# Mutating a nanobody against an acyl carrier protein from Eubacteriaceae

The surface this nanobody covered is a largely helical face of an acyl carrier protein from Eubacteriaceae, where exposed hydrophobic side chains sit among many glutamates.

Target sequence: MDTFEKIKGIILDHLDVKEEDITLNADLMEDIGADSLDIAEIIMAIEEEFNIELNEEDIEKMKTIKDLVEYLEK

Starting nanobody (VHH): QVQLQESGGGLVQAGGSLRLSCAASGNSYRIVDQGWYRQAPGKEREFVASIALFGTTEYADSVKGRFTISRDNAKNTVYLQMNSLKPEDTAVYYCAVLVLDRGRRGTSETYWGQGTQVTVSS

In silico complex, binder last:
Amino acid sequence: MDTFEKIKGIILDHLDVKEEDITLNADLMEDIGADSLDIAEIIMAIEEEFNIELNEEDIEKMKTIKDLVEYLEK
Amino acid sequence: QVQLQESGGGLVQAGGSLRLSCAASGNSYRIVDQGWYRQAPGKEREFVASIALFGTTEYADSVKGRFTISRDNAKNTVYLQMNSLKPEDTAVYYCAVLVLDRGRRGTSETYWGQGTQVTVSS
């Protein structure tokens, strides 16, 4: 399963949103409507799935799902 | 458990400045929101400022333009720069953090500091 599909699955598990709204260019707060708590929960789920730890400095630079995919694929 | 250590309070003349610091310690947490609240004698605790995970800041109307919240993620420390202080700003200032527990996924808690006194004399 590619990186984007894994992230989409995690978002669907944590938010009541339409799968069609989850796109690479979607802003997690502006377009999907996640609040800070939702985002923190999704980030922790992603850290678990990819066995990594994301620091707050890097998280502050990420606005879209594409930003996150690119970070994880580096 | 998260422990918060506030510092930087004191006595200052009106028009002066103070910088409050709140250092968070502990492990196995993701910080979600960090902020400052204050409580003057005989009043309820009120919101002052907050900074969210993505860096978005929010301020009470009474402090906009005078107070600035910031943080140093490397030190797990949040700051409140208070300029143009007024006697009305006199209060005990409390640091607060909302965290998610890394060991108990899906559990959130708010932790409060002990408070630091800020007194603004006319």

Residues are numbered sequentially along each chain, without an antibody numbering scheme. Every structure and every effect on binding described here was computed rather than measured.

In the starting model, the binder's CDR1 lay over target Ser36, Leu37, Ala40 and Met44, while CDR2 reached Met29, Ile39 and Ile59. CDR3 ran from target Leu37 toward Glu47 and Glu48, and framework Arg71 paired with target Glu60. Each trial is compared with the parent sequence, meaning the best design up to that point.

## 1. L53I

Taken alone, the L53I variant was predicted to bind about as tightly as the parent sequence. In CDR2, Leu53 had rested against target Ala40 and Ile59. Isoleucine, which branches closer to the backbone, kept Ala40 and reached Ser36 and Ile39 but let go of Ile59. That looked like an even trade, and the mutation was not kept.

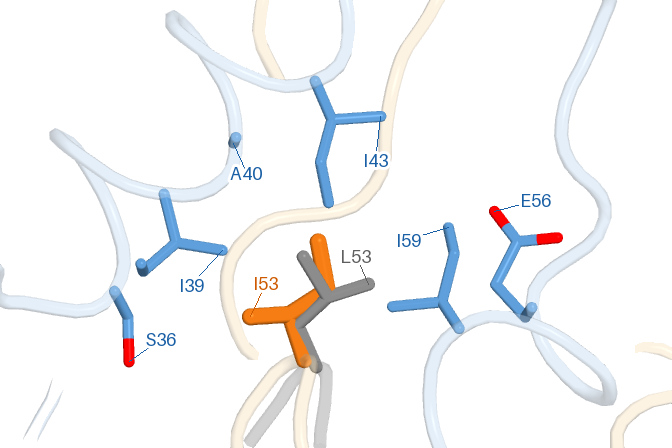
L53I near target Ser36, Ile39, Ala40 and Ile59, with the old side chain in gray, the new one in orange and target residues in blue. These views use one predicted model apiece and draw its polar contacts as dashes; some don't hold up in repeat predictions, and the text doesn't count them.

## 2. L53F

The modelled complex with L53F was likely no different in strength from that of the parent sequence. The ring retained leucine's contacts with target Ala40 and Ile59 and added Ser36, Ile39 and Ile43. There was evidently room for an aromatic residue, but touching more of the target brought no clear benefit, so Leu53 stayed.

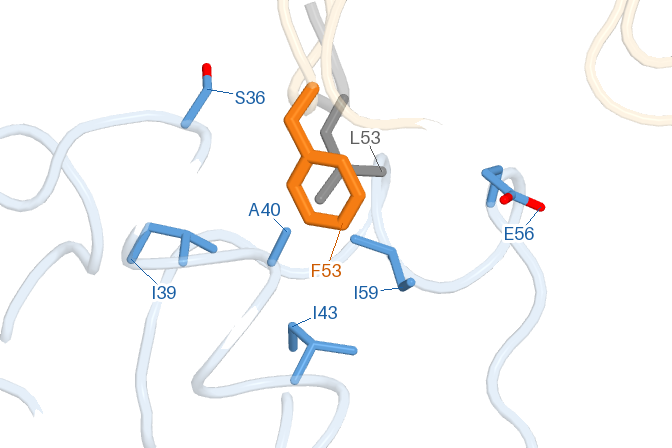
L53F beside target Ser36, Ile39, Ala40, Ile43 and Ile59.

## 3. R30I

R30I came out as probably tighter than the parent sequence in the prediction. Arg30 in CDR1 had formed salt bridges with target Glu47 and Glu56 and a hydrogen bond to the Leu54 backbone, while lying on Ala40 and Met44. Isoleucine gave up the polar interactions and settled against Ala40, Ile43 and Met44.

Elsewhere, binder Arg102 picked up the Leu54 backbone bond and packed on target Glu53, and binder Phe54 reached Glu60. Binder Leu53 lost Ala40, and Leu100 lost Leu37. My inference is that this nonpolar patch suited a compact hydrophobe better than a charge that is costly to strip of water. R30I was carried forward.

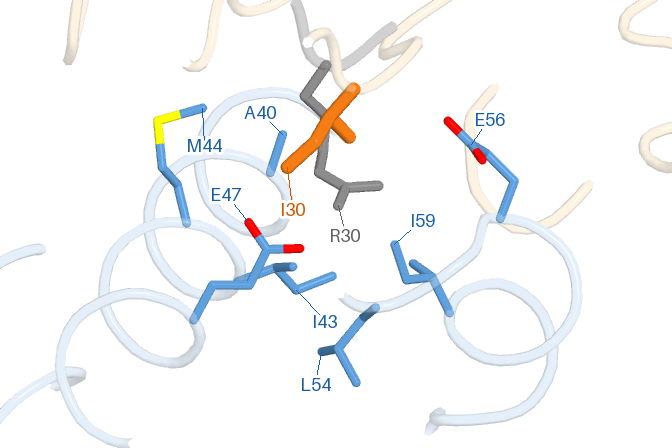
R30I among target Ala40, Ile43, Met44, Glu47, Leu54 and Glu56.

## 4. R102M

With R102M, predicted binding fell sharply. Arg102 in CDR3 had packed on target Met44 and Glu53, formed salt bridges with Glu47 and Glu53, and hydrogen bonded to the Leu54 backbone. Methionine is long and flexible but offers neither the charge nor the hydrogen bond donors. The variant could not be placed reliably on the target and was dropped.

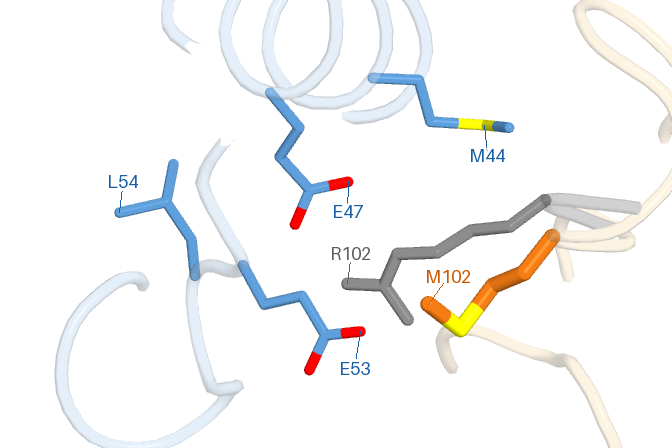
R102M with target Met44, Glu47, Glu53 and Leu54.

## 5. R102Q

The R102Q variant was expected to bind far less tightly than the parent sequence. Glutamine can donate hydrogen bonds, but it is shorter than arginine and cannot form salt bridges with target Glu47 and Glu53. Again no trustworthy binding arrangement emerged, suggesting that polarity alone was insufficient. Arg102 stayed.

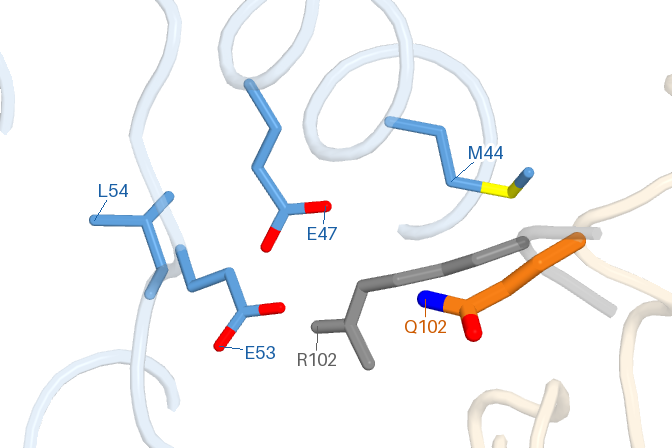
R102Q with target Met44, Glu47, Glu53 and Leu54.

## 6. L53I

The complex bearing L53I, now alongside Ile30, was predicted to be much tighter than that of the parent sequence. Leu53 had been touching target Ile39 and Ile59. Isoleucine held both and added Ser36 and Ala40, while binder Ile31 came against target Glu56 and binder Phe54 against Leu28.

In trial 1, this same mutation had lost Ile59 and made no difference. The backgrounds differed only at position 30, so the isoleucines probably fitted the hydrophobic surface cooperatively. A neutral mutation can be worth retesting once a neighbor changes. L53I was carried forward.

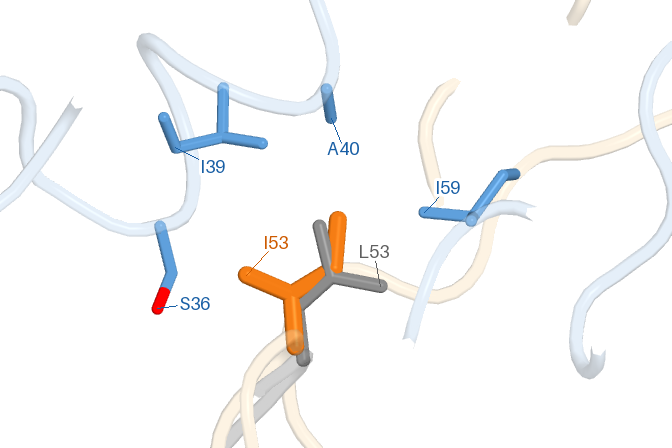
L53I against target Ser36, Ile39, Ala40 and Ile59.

## 7. T56V

T56V was computed to be essentially indistinguishable from the parent sequence. Thr56 in CDR2 had no consistent contact, whereas the similarly shaped, nonpolar valine packed on target Met29. Binder Phe54 gained a backbone hydrogen bond to Glu60 but lost Leu28 and Ile59, and binder Asn73 lost its hydrogen bond to Glu60. The gains and losses apparently cancelled, and Thr56 stayed.

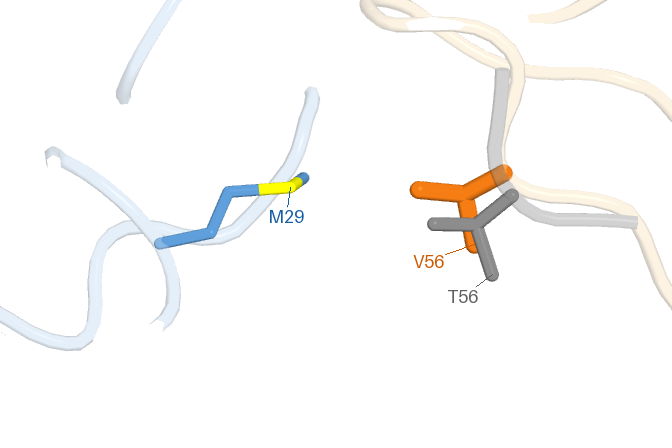
T56V next to target Met29.

## 8. D101R

After D101R, predicted binding stayed put. Reversing a charge might seem attractive against an acidic target, but both aspartate and arginine at this CDR3 position only grazed target Met44, and no salt bridge formed. Neighboring Arg102 also lost its packing on Met44. The mutation was not kept.

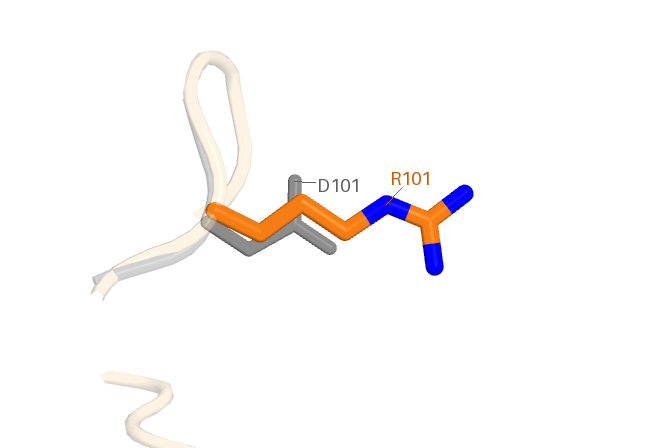
D101R, with no target residue close enough to be drawn.

## 9. Y29D

On its own, Y29D was predicted to bind less tightly than the parent sequence. Tyr29 in CDR1 only brushed target Glu56, as did the aspartate, so the contacts did not explain the loss. Repulsion from the acidic surface or altered loop shape may have contributed. Tyr29 stayed.

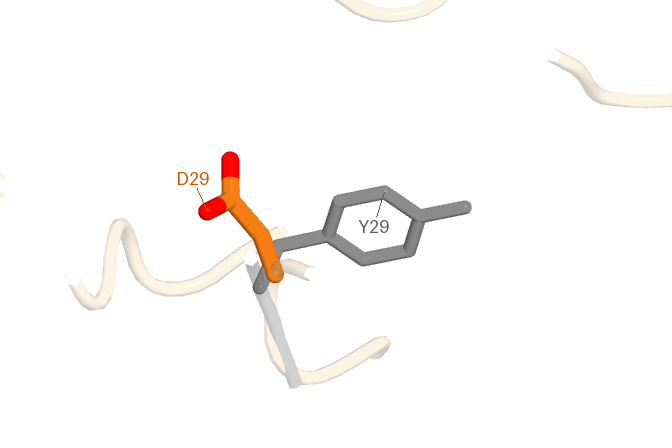
Y29D, with no target residue near enough to show.

## 10. I30F

The modelled complex with I30F was much looser than that of the parent sequence. Like isoleucine, phenylalanine touched target Ala40 and Ile43, but it lay toward Glu56 and Ile59 and left Met44. Binder Ile31 lost Glu56 and Phe54 lost Glu60 and Lys63, although Leu100 regained Leu37. The bulky ring probably disturbed how CDR1 and CDR2 sat, so hydrophobicity alone was not enough. Ile30 stayed.

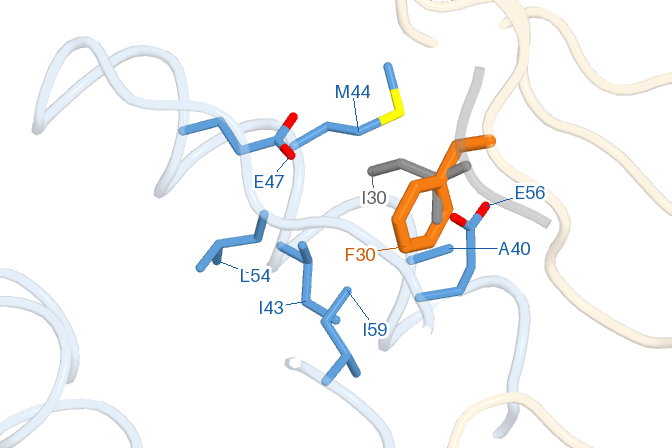
I30F among target Ala40, Ile43, Met44, Glu56 and Ile59.

## 11. L98Y, D101S and G103V

Together, L98Y, D101S and G103V were predicted to bind more tightly than the parent sequence. These CDR3 mutations changed little at the interface. Tyr98 skimmed target Leu37 where leucine had no stable contact, Ser101 grazed Met44 as aspartate had, and position 103 remained without a lasting partner.

The contacts did not account for the gain. Replacing glycine might have stiffened the loop, and removing aspartate might have eased repulsion, though D101R had removed that charge without benefit. No single mutation could be credited, and all were carried forward.

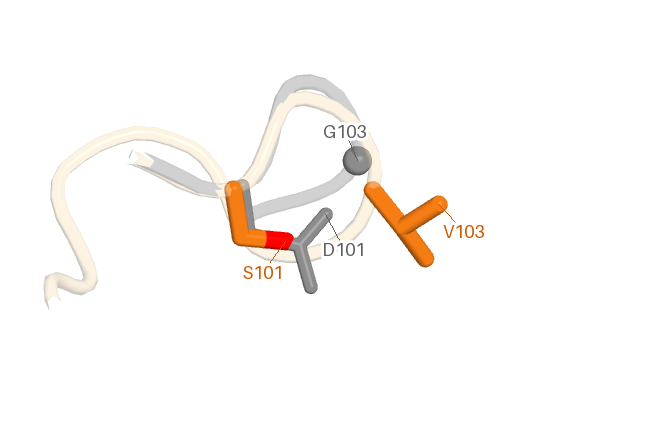
D101S and G103V, with no target residue close enough to be drawn.

## 12. R102H

With R102H, expected binding dropped steeply. Histidine packed on target Met44 and Glu47 and hydrogen bonded to Glu47, but lost arginine's salt bridges, its contact with Glu53 and its bond to the Leu54 backbone. Binder Ile30 also lost Ile59, and Arg105 lost Met44. Taken with methionine and glutamine, this shorter, mostly neutral residue suggested that the site needed both reach and positive charge. Arg102 stayed.

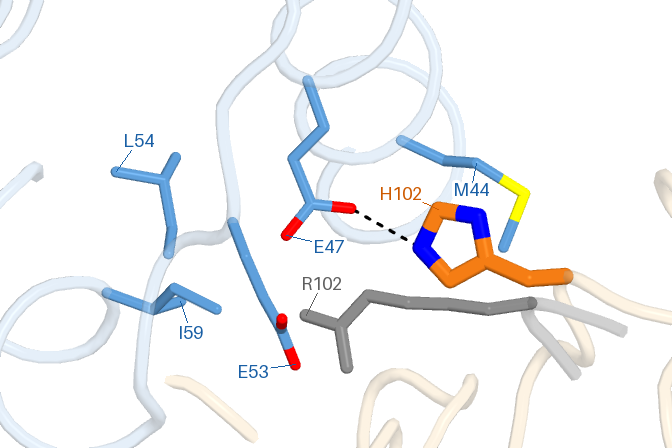
R102H near target Met44, Glu47, Glu53 and Leu54.

## 13. F54Y, G55S and E109T

The variant combining F54Y, G55S and E109T was predicted to bind about as tightly as the parent sequence. In CDR2, Tyr54 kept phenylalanine's packing on target Met29, Ile39, Glu60, Met62 and Lys63 but lost Leu28. It hydrogen bonded to the Met62 backbone and, through its own backbone, to Glu60. Ser55 also bonded to Glu60, where glycine had no regular contact, while position 109 in CDR3 remained uninvolved.

Meanwhile, binder Ile30 and Ile53 both lost Ile59, and Asn73 lost its bond to Glu60. The new hydrogen bonds may merely have offset these losses. The set was not kept.

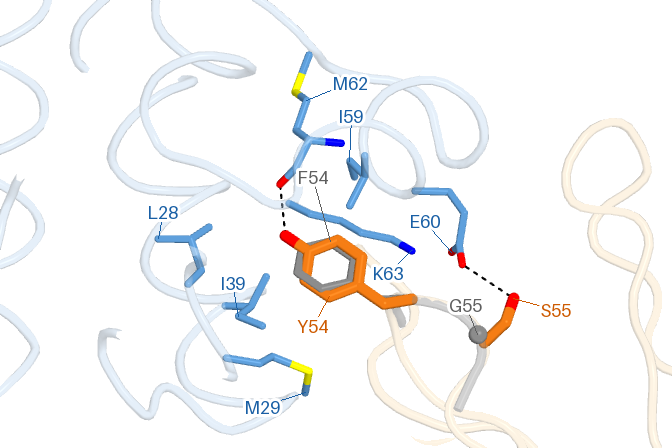
F54Y and G55S beside target Leu28, Met29, Ile39, Glu60, Met62 and Lys63.

## 14. I30R

The complex bearing the I30R reversion was predicted to be far looser than that of the parent sequence. Arginine restored the salt bridges to target Glu47 and Glu56 and the Leu54 backbone bond, but gave up Ile43 and Ile59. Binder Ile31 lost its packing and backbone hydrogen bond with Glu56, and Phe54 lost Glu60, while Leu100 regained Leu37. The salt bridges apparently could not pay for the poorer fit. Ile30 stayed.

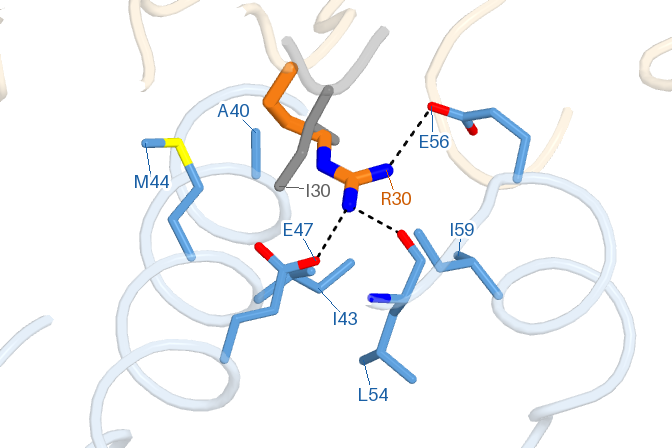
I30R among target Ala40, Ile43, Met44, Glu47, Leu54, Glu56 and Ile59.

## 15. I30K

I30K was also computed to be much weaker than the parent sequence. Lysine reached target Glu47 and the Leu54 backbone, but of isoleucine's packing partners it kept only Met44. Binder Ile31, Phe54 and Leu100 shifted contacts just as they had with arginine. Both long cations seemed to reach past the hydrophobic patch without filling it, and the mutation was dropped.

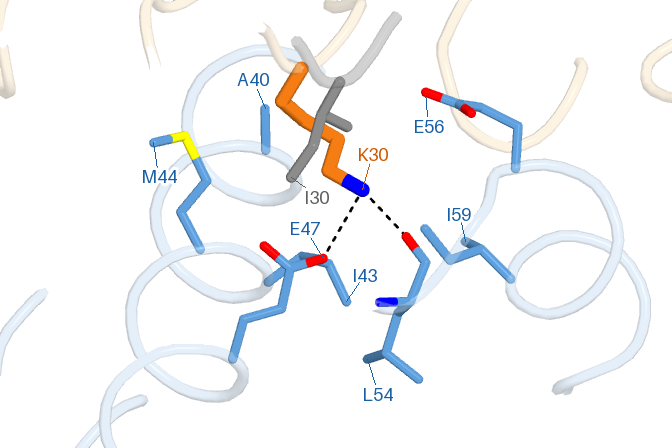
I30K among target Ala40, Ile43, Met44, Glu47, Leu54 and Ile59.

## 16. I30V, I53V and L100Q

With I30V, I53V and L100Q together, predicted binding went down a long way. Val30 lost target Ile43 and Ile59, and Val53 lost Ala40 and Ile59. In CDR3, Gln100 kept Met44 and hydrogen bonded to Glu41, but gave up leucine's packing on Ala40 and Glu41. Thinner hydrophobic coverage was the likely cause, although the individual effects could not be separated. None was kept.

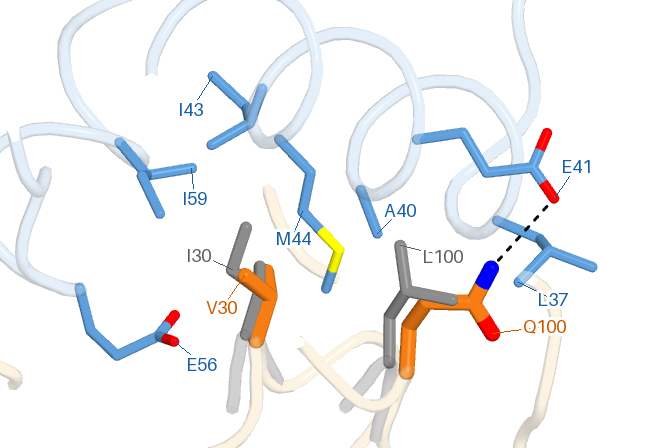
I30V and L100Q near target Leu37, Ala40, Glu41, Ile43, Met44 and Ile59.

## What this target wants from a binder

The best design came from trial 11 and carried R30I, L53I, L98Y, D101S and G103V. It was predicted to bind far better than the starting nanobody, with a confidently modelled interface.

Final sequence: QVQLQESGGGLVQAGGSLRLSCAASGNSYIIVDQGWYRQAPGKEREFVASIAIFGTTEYADSVKGRFTISRDNAKNTVYLQMNSLKPEDTAVYYCAVYVLSRVRRGTSETYWGQGTQVTVSS

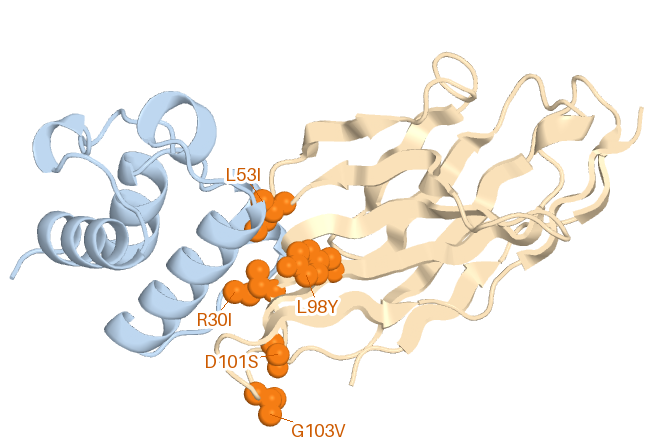
The final complex, with the target in pale blue, the binder in pale orange and side chains that differ from the start as orange spheres.

The predictions favor close hydrophobic packing over target Ile39, Ala40, Ile43, Met44 and Ile59, with isoleucine at both binder positions 30 and 53. Beside them, the aromatic Phe54 covered the area around target Met29 and Met62, and the aliphatic Leu100 covered Ala40, Glu41 and Met44, though neither was varied alone.

At the acidic edge, the predictions strongly favor Arg102, which engaged target Glu47, Glu53 and the Leu54 backbone. Binder Arg71 and Arg105 paired with Glu60 and Glu48 but were never mutated. Tyr98, Ser101 and Val103 are favored as a set, for unclear reasons.

The predictions argue against a long cation or bulky ring at position 30, a neutral replacement for Arg102, aspartate at 29, and combining valines at 30 and 53 with a polar residue at 100. They favor positive charge where it meets the target's glutamates without displacing the hydrophobic packing.